# Design review: an antibody Fv against an antitoxin

The starting design is an antibody Fv that meets its target, an antitoxin, with all three VH loops and the third VL loop. Structures and outcomes here are computed rather than measured, and every verdict on binding rests on a prediction of interface quality.

Target sequence: MKRIEINKYIVADPQVCHGKPTFVGTRVMVWQVLEMLSAGESSKQIMEAFSSLTERHIKAALDYASSITREGYVVINPKIQVPA

Starting design: VH: QVQLQESGPGLVKPSETLSLTCTVSGGSVSSSLYDWGWIRQPPGKGLEWIGSIDHNGDAYYNPSLKSRVTISVDTSKNQFSLKMNSMTAADTAVYYCAREGGLSDSSGTYVTADVVDYWGQGTLVTVSS VL: QSALTQPPSVSGAPGQRVAISCTGSSANIGGDDSVHWYQQLPRTAPKLLIYGNSNRPSGVPDRFSGSQSGTSASLVITGLQPEDEADYFCQSLDTKLQALVFGTGTKVTVL

Backbone model:
């Protein structure tokens, strides 16, 4: 698996967190921030939990999620095949 | 290689609006890997970040200037622009456009997202009554 | 407004070593890979010299080195040459201001 620069703030590096998307220069995974947002936590609460992040990092996580969902459908459960 | 070129008037009257444009070549303002910024330097003084804009057209600004600055992007011309209202003599400076992005270290680890890796040549803007 | 603190000037003879300090706070210096350095030759735009505390872009000689400790960073020039006479600026991201902040600048003079 090769390192992938997703956007300015987000990278998938196989040597960092097993290649899960992380914020550049950290071991904070993008999914952690997205879960906090879905749980209703504010940007301030997220930055308190991860002091290396700014509002721009949090925005970049949302931009990444938006880009993925705009590019096509997402397989959420790999045991379910989507009919052609 | 990426090149940045500032254009706009070199002289602005007090209280008027500065309008500058940066033309990008060898790269794209639509790239999600970079933000595009404006930085100024009063003659004989230091550098001040004014603000930046991302590939979605969402701008963010130095809090000290936010009330009078607007940055925009025109993807069709591969340009981004600065408007600064209510200019005073204190705003006389060389204005640079800039690319902000991430760089990797020698091991290939992506280590930072907030470095300015390309600068325009700069344009002097004088505010004179 | 908020700026990182640098000495106004340093000087050295050709071949000597000079060091430039850059002092900030935990809001701007103190994270990993937090400090970048720019060289500004007379009447030119700044150019990236060091990024992420200690990394050199392609084309920057190895006599330039950077380091960071606590809320301070340092740029070291060894084997000082006449073409190194320039202004040097440090830069970081201030997470409280959510803004890029530059140092006050240091003029290096080659004697």
């Amino acid at each position: 698996m090769k390192r992938i620069e997703i956007n300015k703030y987000i990278v998938a590096d196989p040597q960092v967190c097993h290649g899960k998307p992380t914020f550049v220069g950290t071991r904070v995974m993008v999914w952690q921030v997205l879960e906090m947002l879905s749980a209703g936590e504010s940007s301030k609460q997220i930055m308190e939990a991860f002091s290396s992040l700014t509002e721009r990092h949090i925005k970049a996580a949302l931009d990444y999620a938006s880009s993925i969902t705009r590019e096509g459908y997402v397989v959420i459960n790999p045991k379910i095949q989507v009919p052609a | 290689q990426v090149q940045l070129q500032e254009s706009g008037p070199g002289l602005v009257k007090p209280s008027e609006t500065l309008s500058l444009t940066c033309t990008v070549s060898g790269g794209s303002v639509s790239s999600s890997l970079y933000d595009w910024g404006w930085i100024r330097q009063p003659p004989g003084k230091g550098l001040e970040w004014i603000g930046s804009i991302d590939h979605n057209g969402d701008a963010y600004y130095n809090p000290s200037l936010k009330s009078r600055v607007t940055i925009s992007v025109d993807t069709s011309k591969n340009q981004f622009s600065l408007k600064m209202n209510s200019m005073t003599a204190a705003d006389t400076a060389v204005y640079y456009c800039a690319r902000e992005g991430g760089l990797s270290d020698s091991s290939g680890t992506y280590v930072t997202a907030d470095v300015v890796d390309y600068w325009g040549q700069g344009t002097l803007v004088t505010v004179s009554s | 407004q908020s700026a990182l603190t640098q000495p106004p000037s340093v000087s050295g003879a050709p071949g000597q070593r000079v060091a430039i300090s850059c002092t900030g706070s935990s809001a701007n210096i103190g994270g990993d890979d937090s400090v970048h350095w720019y060289q500004q030759l007379p009447r030119t735009a700044p150019k990236l010299l060091i990024y992420g505390n200690s990394n050199r872009p392609s084309g920057v000689p190895d006599r330039f080195s950077g380091s960071q400790s606590g809320t301070s960073a340092s740029l070291v020039i060894t084997g000082l040459q006449p073409e190194d006479e320039a202004d040097y600026f440090c830069q970081s991201l201030d997470t409280k201001l959510q803004a890029l902040v530059f140092g006050t600048g240091t003029k290096v003079t080659v004697l």

Numbering is sequential along each chain, not by an antibody scheme. Binder residues carry VH or VL; all others belong to the target.

Target Lys8 sits at the centre, forming salt bridges with VH Asp35 and VH Glu100 and hydrogen bonds with VH Tyr60 and the backbone of VH Ser32. On one side, CDR-H3 reaches target Arg3, Val11 and Val24. On the other, CDR-H2 aspartates pair with target Lys59, and VL Gln98 rests against Thr54 and Glu55. This design is the first lead.

## VH Thr109Lys + VL Gln98Glu

This mutant is predicted to bind worse than the current lead. VH Thr109 only grazes target Asp13, whereas VL Gln98 hydrogen-bonds to the Glu55 backbone. A carboxylate beside Glu55 may be unfavorable, but the mutant cannot be placed reliably enough to show this.

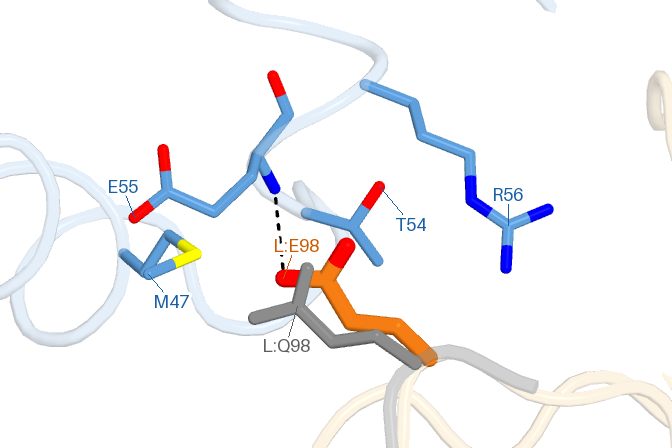
VL Gln98Glu, with the old side chain in gray, the new one in orange, and target Met47, Thr54, Glu55 and Arg56 in blue. Throughout, dashed lines are the polar contacts of just the one model drawn; a bond that most other predictions lack is treated as absent in the text.

## VH Thr109Asn + VL Ala99Glu

The modelled interface deteriorates. Like the threonine, VH Asn109 makes only glancing contact, now with target Arg3 and Gln15 as well as Asp13. VL position 99 has no lasting contact before or after, so the contacts do not explain the loss.

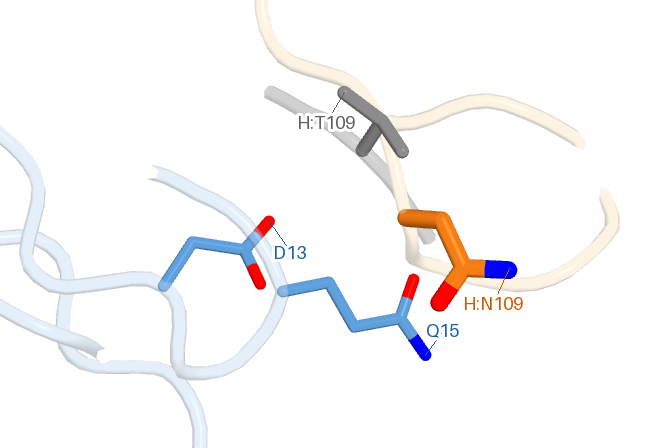
VH Thr109Asn near target Asp13 and Gln15.

## VH Ser104Tyr + VH Val116Ile + VL Gln98Glu

The result is a poorer predicted binder. VH Tyr104 keeps the hydrogen bond to target Arg3, adds one to Glu5 and lies against both, while VH position 116 stays off the interface. VL Glu98 retains the glutamine's contacts and bonds to Arg56 through its backbone, but brings negative charge near Glu55. That repulsion may outweigh the gains.

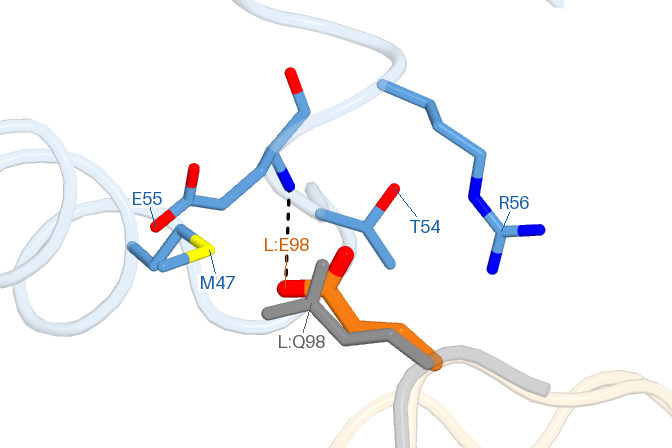
VL Gln98Glu beside target Thr54, Glu55 and Arg56.

## VH Asp35Tyr + VH Ser104Gly + VH Val111Ile

These mutations are predicted to impair binding, and the new contacts are uncertain. Tyrosine cannot reproduce the salt bridge from VH Asp35 to target Lys8, and glycine lacks the hydroxyl of VH Ser104, which bonds to Arg3. Either loss could matter; VH Val111 only brushes Val24 and Gly25.

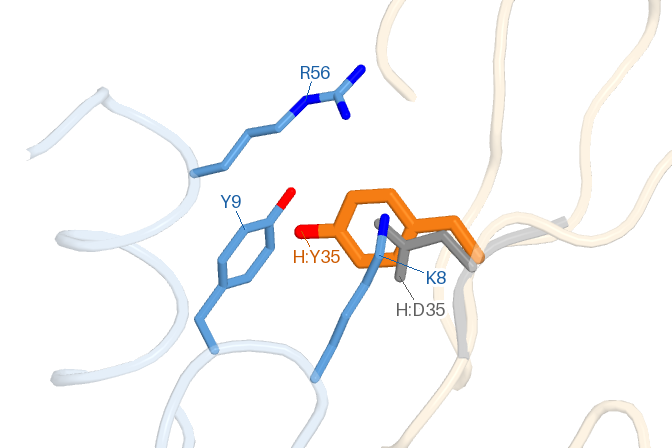
VH Asp35Tyr with target Lys8, Tyr9 and Arg56.

## VH Ser32His + VH Tyr60Trp + VH Thr112Ile

The modelled interface deteriorates sharply, leaving no dependable placement. In the current lead, VH Ser32 follows the target backbone at Ile6 and Lys8, VH Tyr60 contacts Lys8 and Arg56, and VH Thr112 skims Val24. The bulkier replacements may not fit, and tryptophan also gives up the tyrosine hydroxyl.

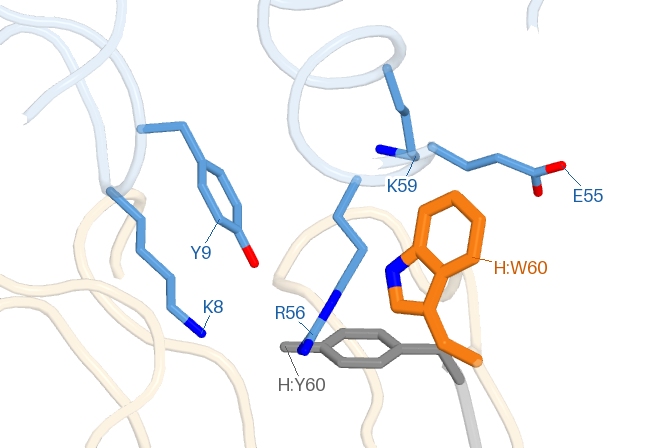
VH Tyr60Trp among target Lys8, Tyr9, Arg56 and Lys59.

## VH His55Tyr + VH Asn56Asp + VL Gln98Asp

This mutant is predicted to bind far worse. VH Asn56 originally hydrogen-bonds to target Asp63, which VH His55 lightly touches. Although the new geometry is unresolved, adding acids near both Asp63 and Glu55 plausibly trades hydrogen bonding for repulsion.

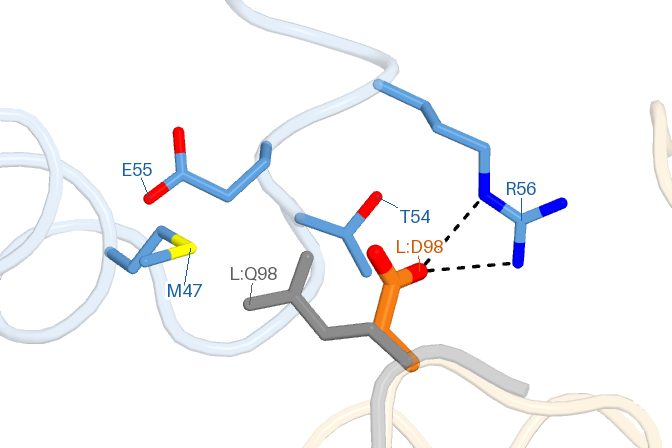
VL Gln98Asp with target Thr54, Glu55 and Arg56.

## VH Leu33Asn + VH Glu100Asp + VH Ala113Tyr

A much poorer predicted binder results, with no trustworthy arrangement on the target. Asparagine may lose the packing of VH Leu33 against target Glu5 and Asn7, and tyrosine may crowd the space VH Ala113 occupies beside Lys8, Tyr9 and Val24. VH Asp100 shortens a partner of Lys8 but keeps its charge. The effects cannot be separated.

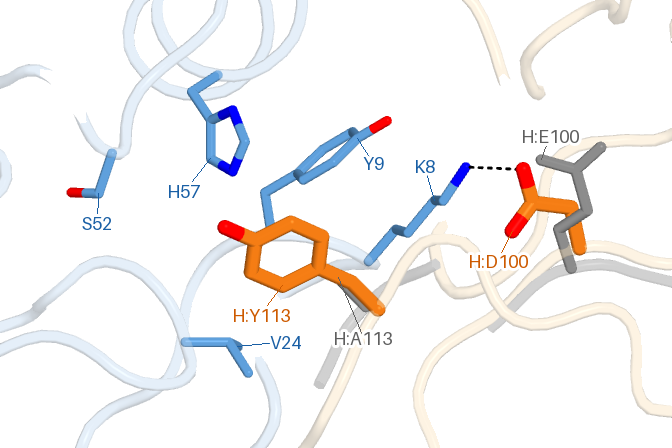
VH Ala113Tyr and VH Glu100Asp near target Lys8, Tyr9 and Val24.

## VH Ser104Tyr + VL Gln98Glu

This pair is predicted to impair binding, as it is when VH Val116Ile accompanies it, so the isoleucine is not needed for the loss. The new contacts cannot be read with confidence, though charge near target Glu55 remains a possible cause.

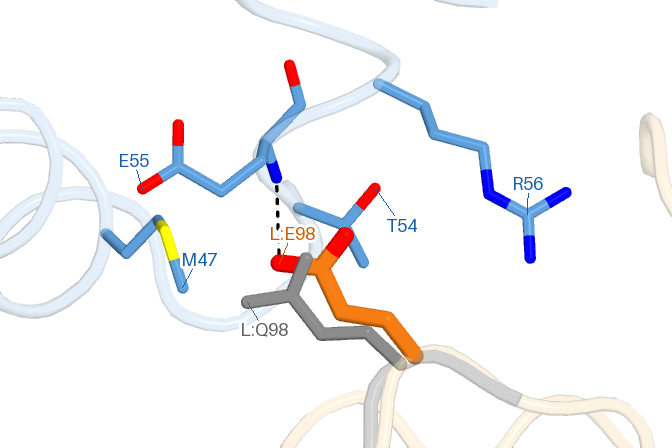
VL Gln98Glu alongside target Met47, Thr54, Glu55 and Arg56.

## VH Ser32Asp + VH Ser104Tyr + VH Gly108Trp

The mutant is predicted to bind much worse and finds no convincing position. VH Gly108 uses its backbone to bond with target Arg3, perhaps in a conformation that tryptophan disfavors. The other mutations alter another Arg3 partner and put a charge beside the Ile6 backbone, which may add to the cost.

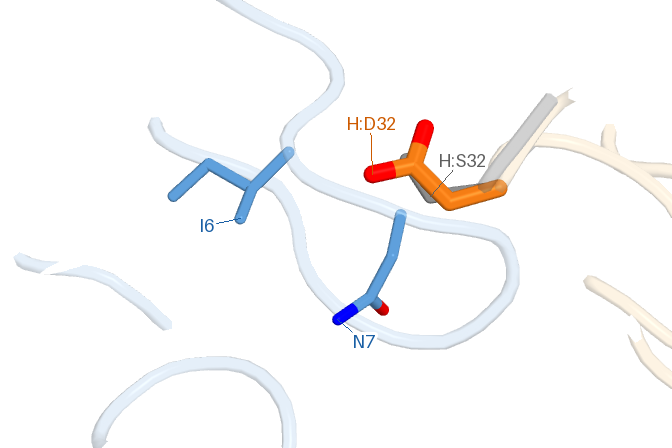
VH Ser32Asp next to target Ile6 and Asn7.

## VH Ser32Thr + VH Leu33Asn

The modelled interface deteriorates severely. These CDR-H1 neighbors normally cover the target from Glu5 to Lys8. With no reliable mutant structure, lost leucine packing or awkward threonine branching can only be inferred, but both mutants containing VH Leu33Asn fare very poorly.

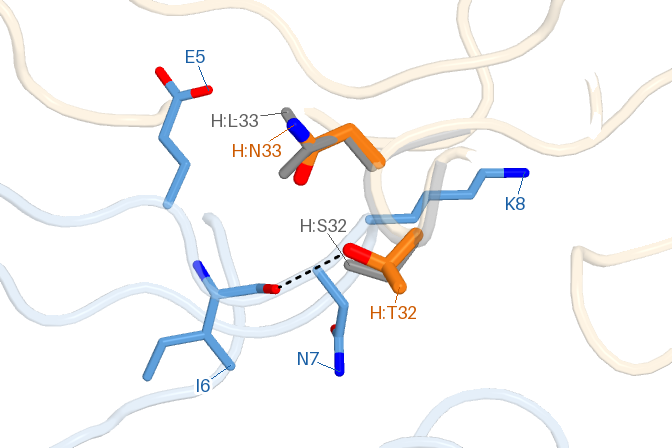
VH Ser32Thr and VH Leu33Asn along target Glu5, Ile6, Asn7 and Lys8.

## VH Tyr60Glu + VH Ser104Trp + VL Gln98Phe

This is a far poorer predicted binder, and its placement is unclear. It removes the ring lying against target Arg56, adds bulk near Arg3 and replaces the amide beside Glu55 with a nonpolar group. Any attraction between VH Glu60 and nearby basic residues appears insufficient to compensate.

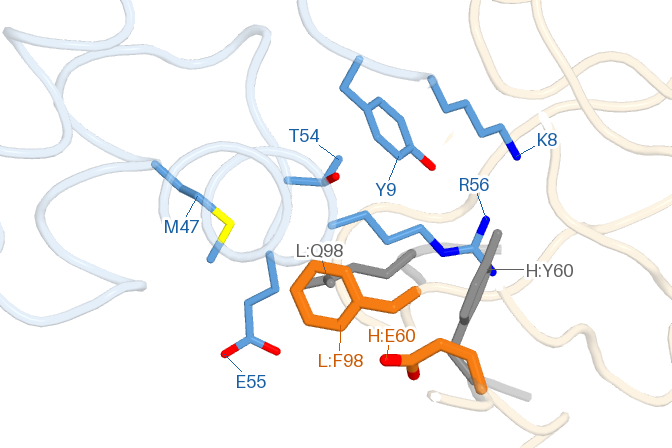
VL Gln98Phe and VH Tyr60Glu with target Lys8, Tyr9, Thr54, Glu55 and Arg56.

## VH Ser32Gln + VH Thr109Lys + VL Gln98Lys

The combination is predicted to impair binding. Lysines near target Asp13 and Glu55 look complementary in charge, yet no well-defined complex emerges. Disturbing the fit of VL Gln98 against Thr54 and Glu55 is one possible reason.

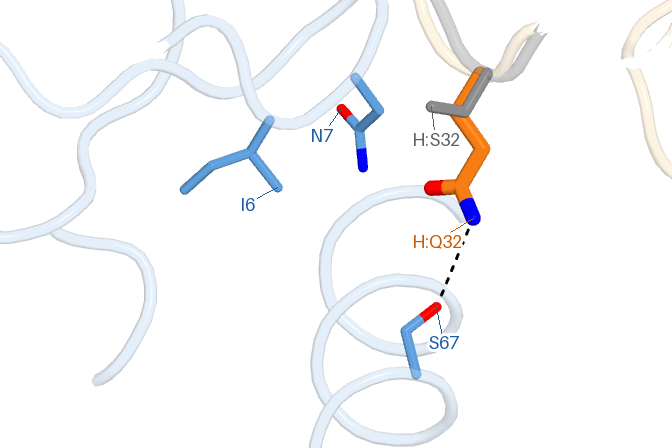
VH Ser32Gln with target Ile6, Asn7 and Ser67.

## VH Ser32Gln + VH Glu100Asp + VH Thr109Lys

The modelled interface improves, and this mutant becomes the current lead. VH Gln32 preserves the serine's contacts, VH Asp100 keeps the salt bridge to target Lys8, and VH Lys109 remains peripheral. Elsewhere, VH Asp114 gains a salt bridge to Lys8, VH Tyr110 bonds to its backbone and VH Ser104 bonds to Glu5, while VH Asp35 releases Tyr9 and VH Ala113 leaves Lys8.

The shorter acid may let CDR-H3 settle around Lys8. However, this mutant also differs from the previous one in retaining VL Gln98, so VH Glu100Asp cannot take sole credit.

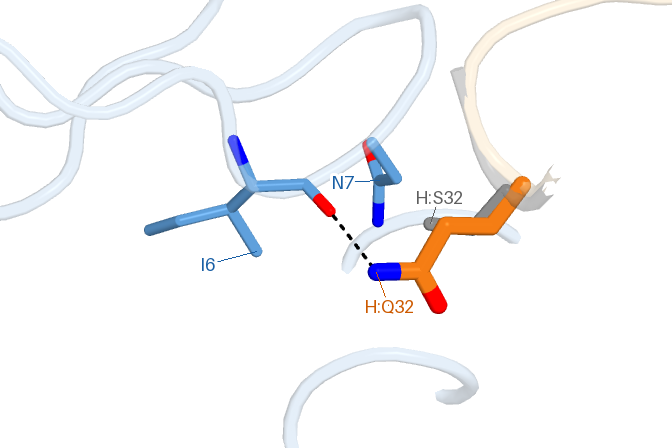
VH Ser32Gln beside target Ile6 and Asn7.

## VH Val111Gly + VL Asp33Leu

The pair is predicted to improve binding, and both mutations are carried forward. Where valine made marginal contact, VH Gly111 forms a main-chain hydrogen bond with target Gly25, possibly because glycine allows a closer approach. VL Leu33 rests on Ser52, whereas the aspartate had no steady partner. VL Asp32 now reaches Thr26 and VL Thr95 reaches Ser52, although VH Tyr110 loses its contacts with Glu5, Val11 and the Lys8 backbone.

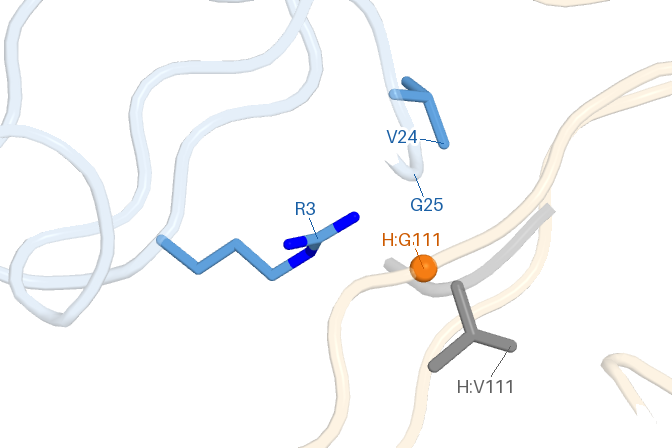
VH Val111Gly near target Arg3, Val24 and Gly25.

## VH Ser104Tyr + VH Val116Ile + VL Gln98Glu

Predicted binding is essentially unchanged this time, and the current lead stays. VH Tyr104 exchanges the serine's hydrogen bond for packing against target Arg3, Glu5 and Val11, and VH Ile116 makes no stable contact. VL Glu98 again sits near the like charge of Glu55. The effects may cancel; since the same set impairs the starting design's predicted binding, background evidently matters.

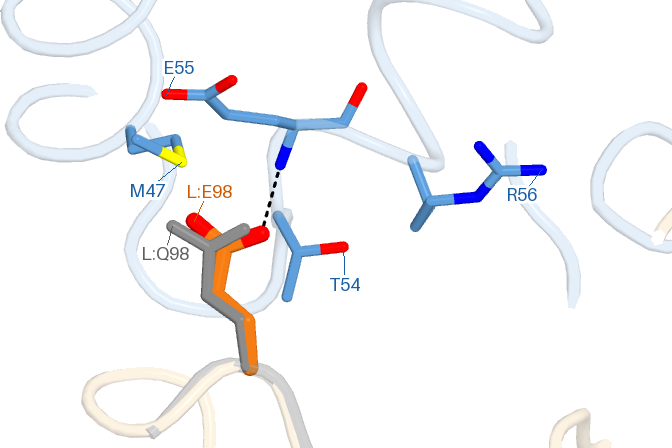
VL Gln98Glu facing target Thr54, Glu55 and Arg56.

## VH Gly102Ser + VH Ser104Tyr + VH Val116Ile

This mutant is a better predicted binder and becomes the current lead. VH Gly102 hardly reached target Lys8, but the serine bonds to its backbone and contacts Val24. VH Tyr104 spreads over Arg3, Glu5, Val11 and Val24, and VH Ile116 stays out of contact. VH Tyr60 loses its bond to Lys8, and VH Asp114 its hold on Tyr9.

Better coverage of the hydrophobic valines is a plausible explanation. Relative to the previous mutant, both the serine and the retained VL Gln98 could contribute.

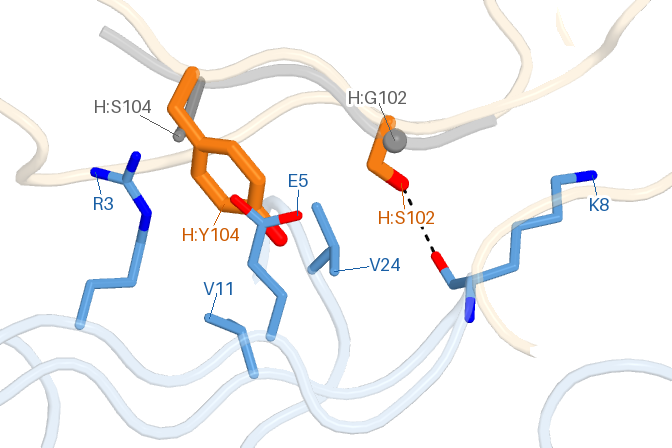
VH Ser104Tyr and VH Gly102Ser with target Arg3, Glu5, Lys8, Val11 and Val24.

## VH Tyr34Gln + VH Thr112Ile

The mutant is predicted to bind worse and is not kept. Before and after, VH position 34 only skims target Lys8 and VH position 112 only skims Val24. The effect may be indirect: VH Ser102 loses its packing with Val24 and VL Gln98 with Glu55, despite gains elsewhere at Lys8, Tyr9 and Gly25.

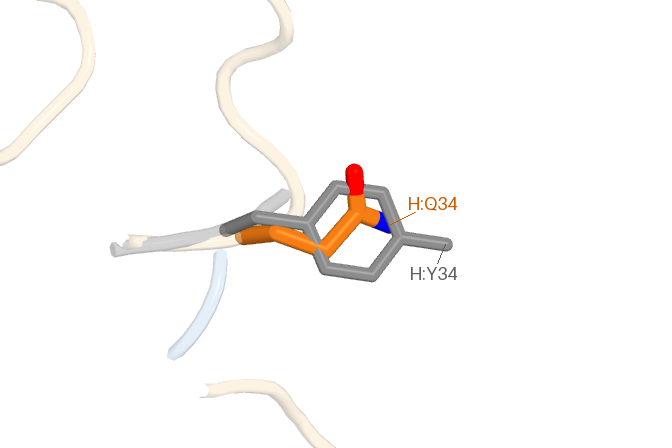
VH Tyr34Gln, with no target residue close enough to be drawn.

## The final design and what the predictions favor

The best design carries VH Ser32Gln + VH Glu100Asp + VH Gly102Ser + VH Ser104Tyr + VH Thr109Lys + VH Val111Gly + VH Val116Ile + VL Asp33Leu. It is predicted to bind far better than the start, with a confidently modelled interface.

Final design: VH: QVQLQESGPGLVKPSETLSLTCTVSGGSVSSQLYDWGWIRQPPGKGLEWIGSIDHNGDAYYNPSLKSRVTISVDTSKNQFSLKMNSMTAADTAVYYCARDGSLYDSSGKYGTADVIDYWGQGTLVTVSS VL: QSALTQPPSVSGAPGQRVAISCTGSSANIGGDLSVHWYQQLPRTAPKLLIYGNSNRPSGVPDRFSGSQSGTSASLVITGLQPEDEADYFCQSLDTKLQALVFGTGTKVTVL

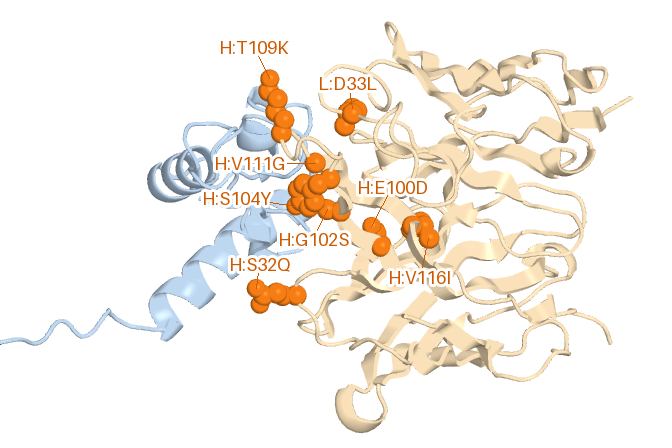
The whole final complex, with the target in pale blue, the binder in pale orange and side chains that differ from the start as orange spheres.

The predictions favor an acidic pocket for target Lys8, built from VH Asp35, Asp100 and Asp114, with VH Asp54 and Asp58 meeting target Lys59. They also favor hydrogen bonds to the target backbone, from neutral polar residues at VH 32, VH 102 and VL 98 and from glycine at VH 111. Packing comes from leucines at VH 33 and VL 33, VH Tyr60 against target Arg56, and VH Tyr104 over target Val11 and Val24, though that last ring is part of an improvement only alongside VH Ser102.

They disfavor new acids near target Glu55 or Asp63, asparagine at VH 33, and large aromatics at VH 35, 108 or 113. No mutant replacing VH Tyr60 or VL Gln98 improves the modelled interface. Because every mutant combines mutations, these preferences are best supported as combinations and remain inferences for any single position.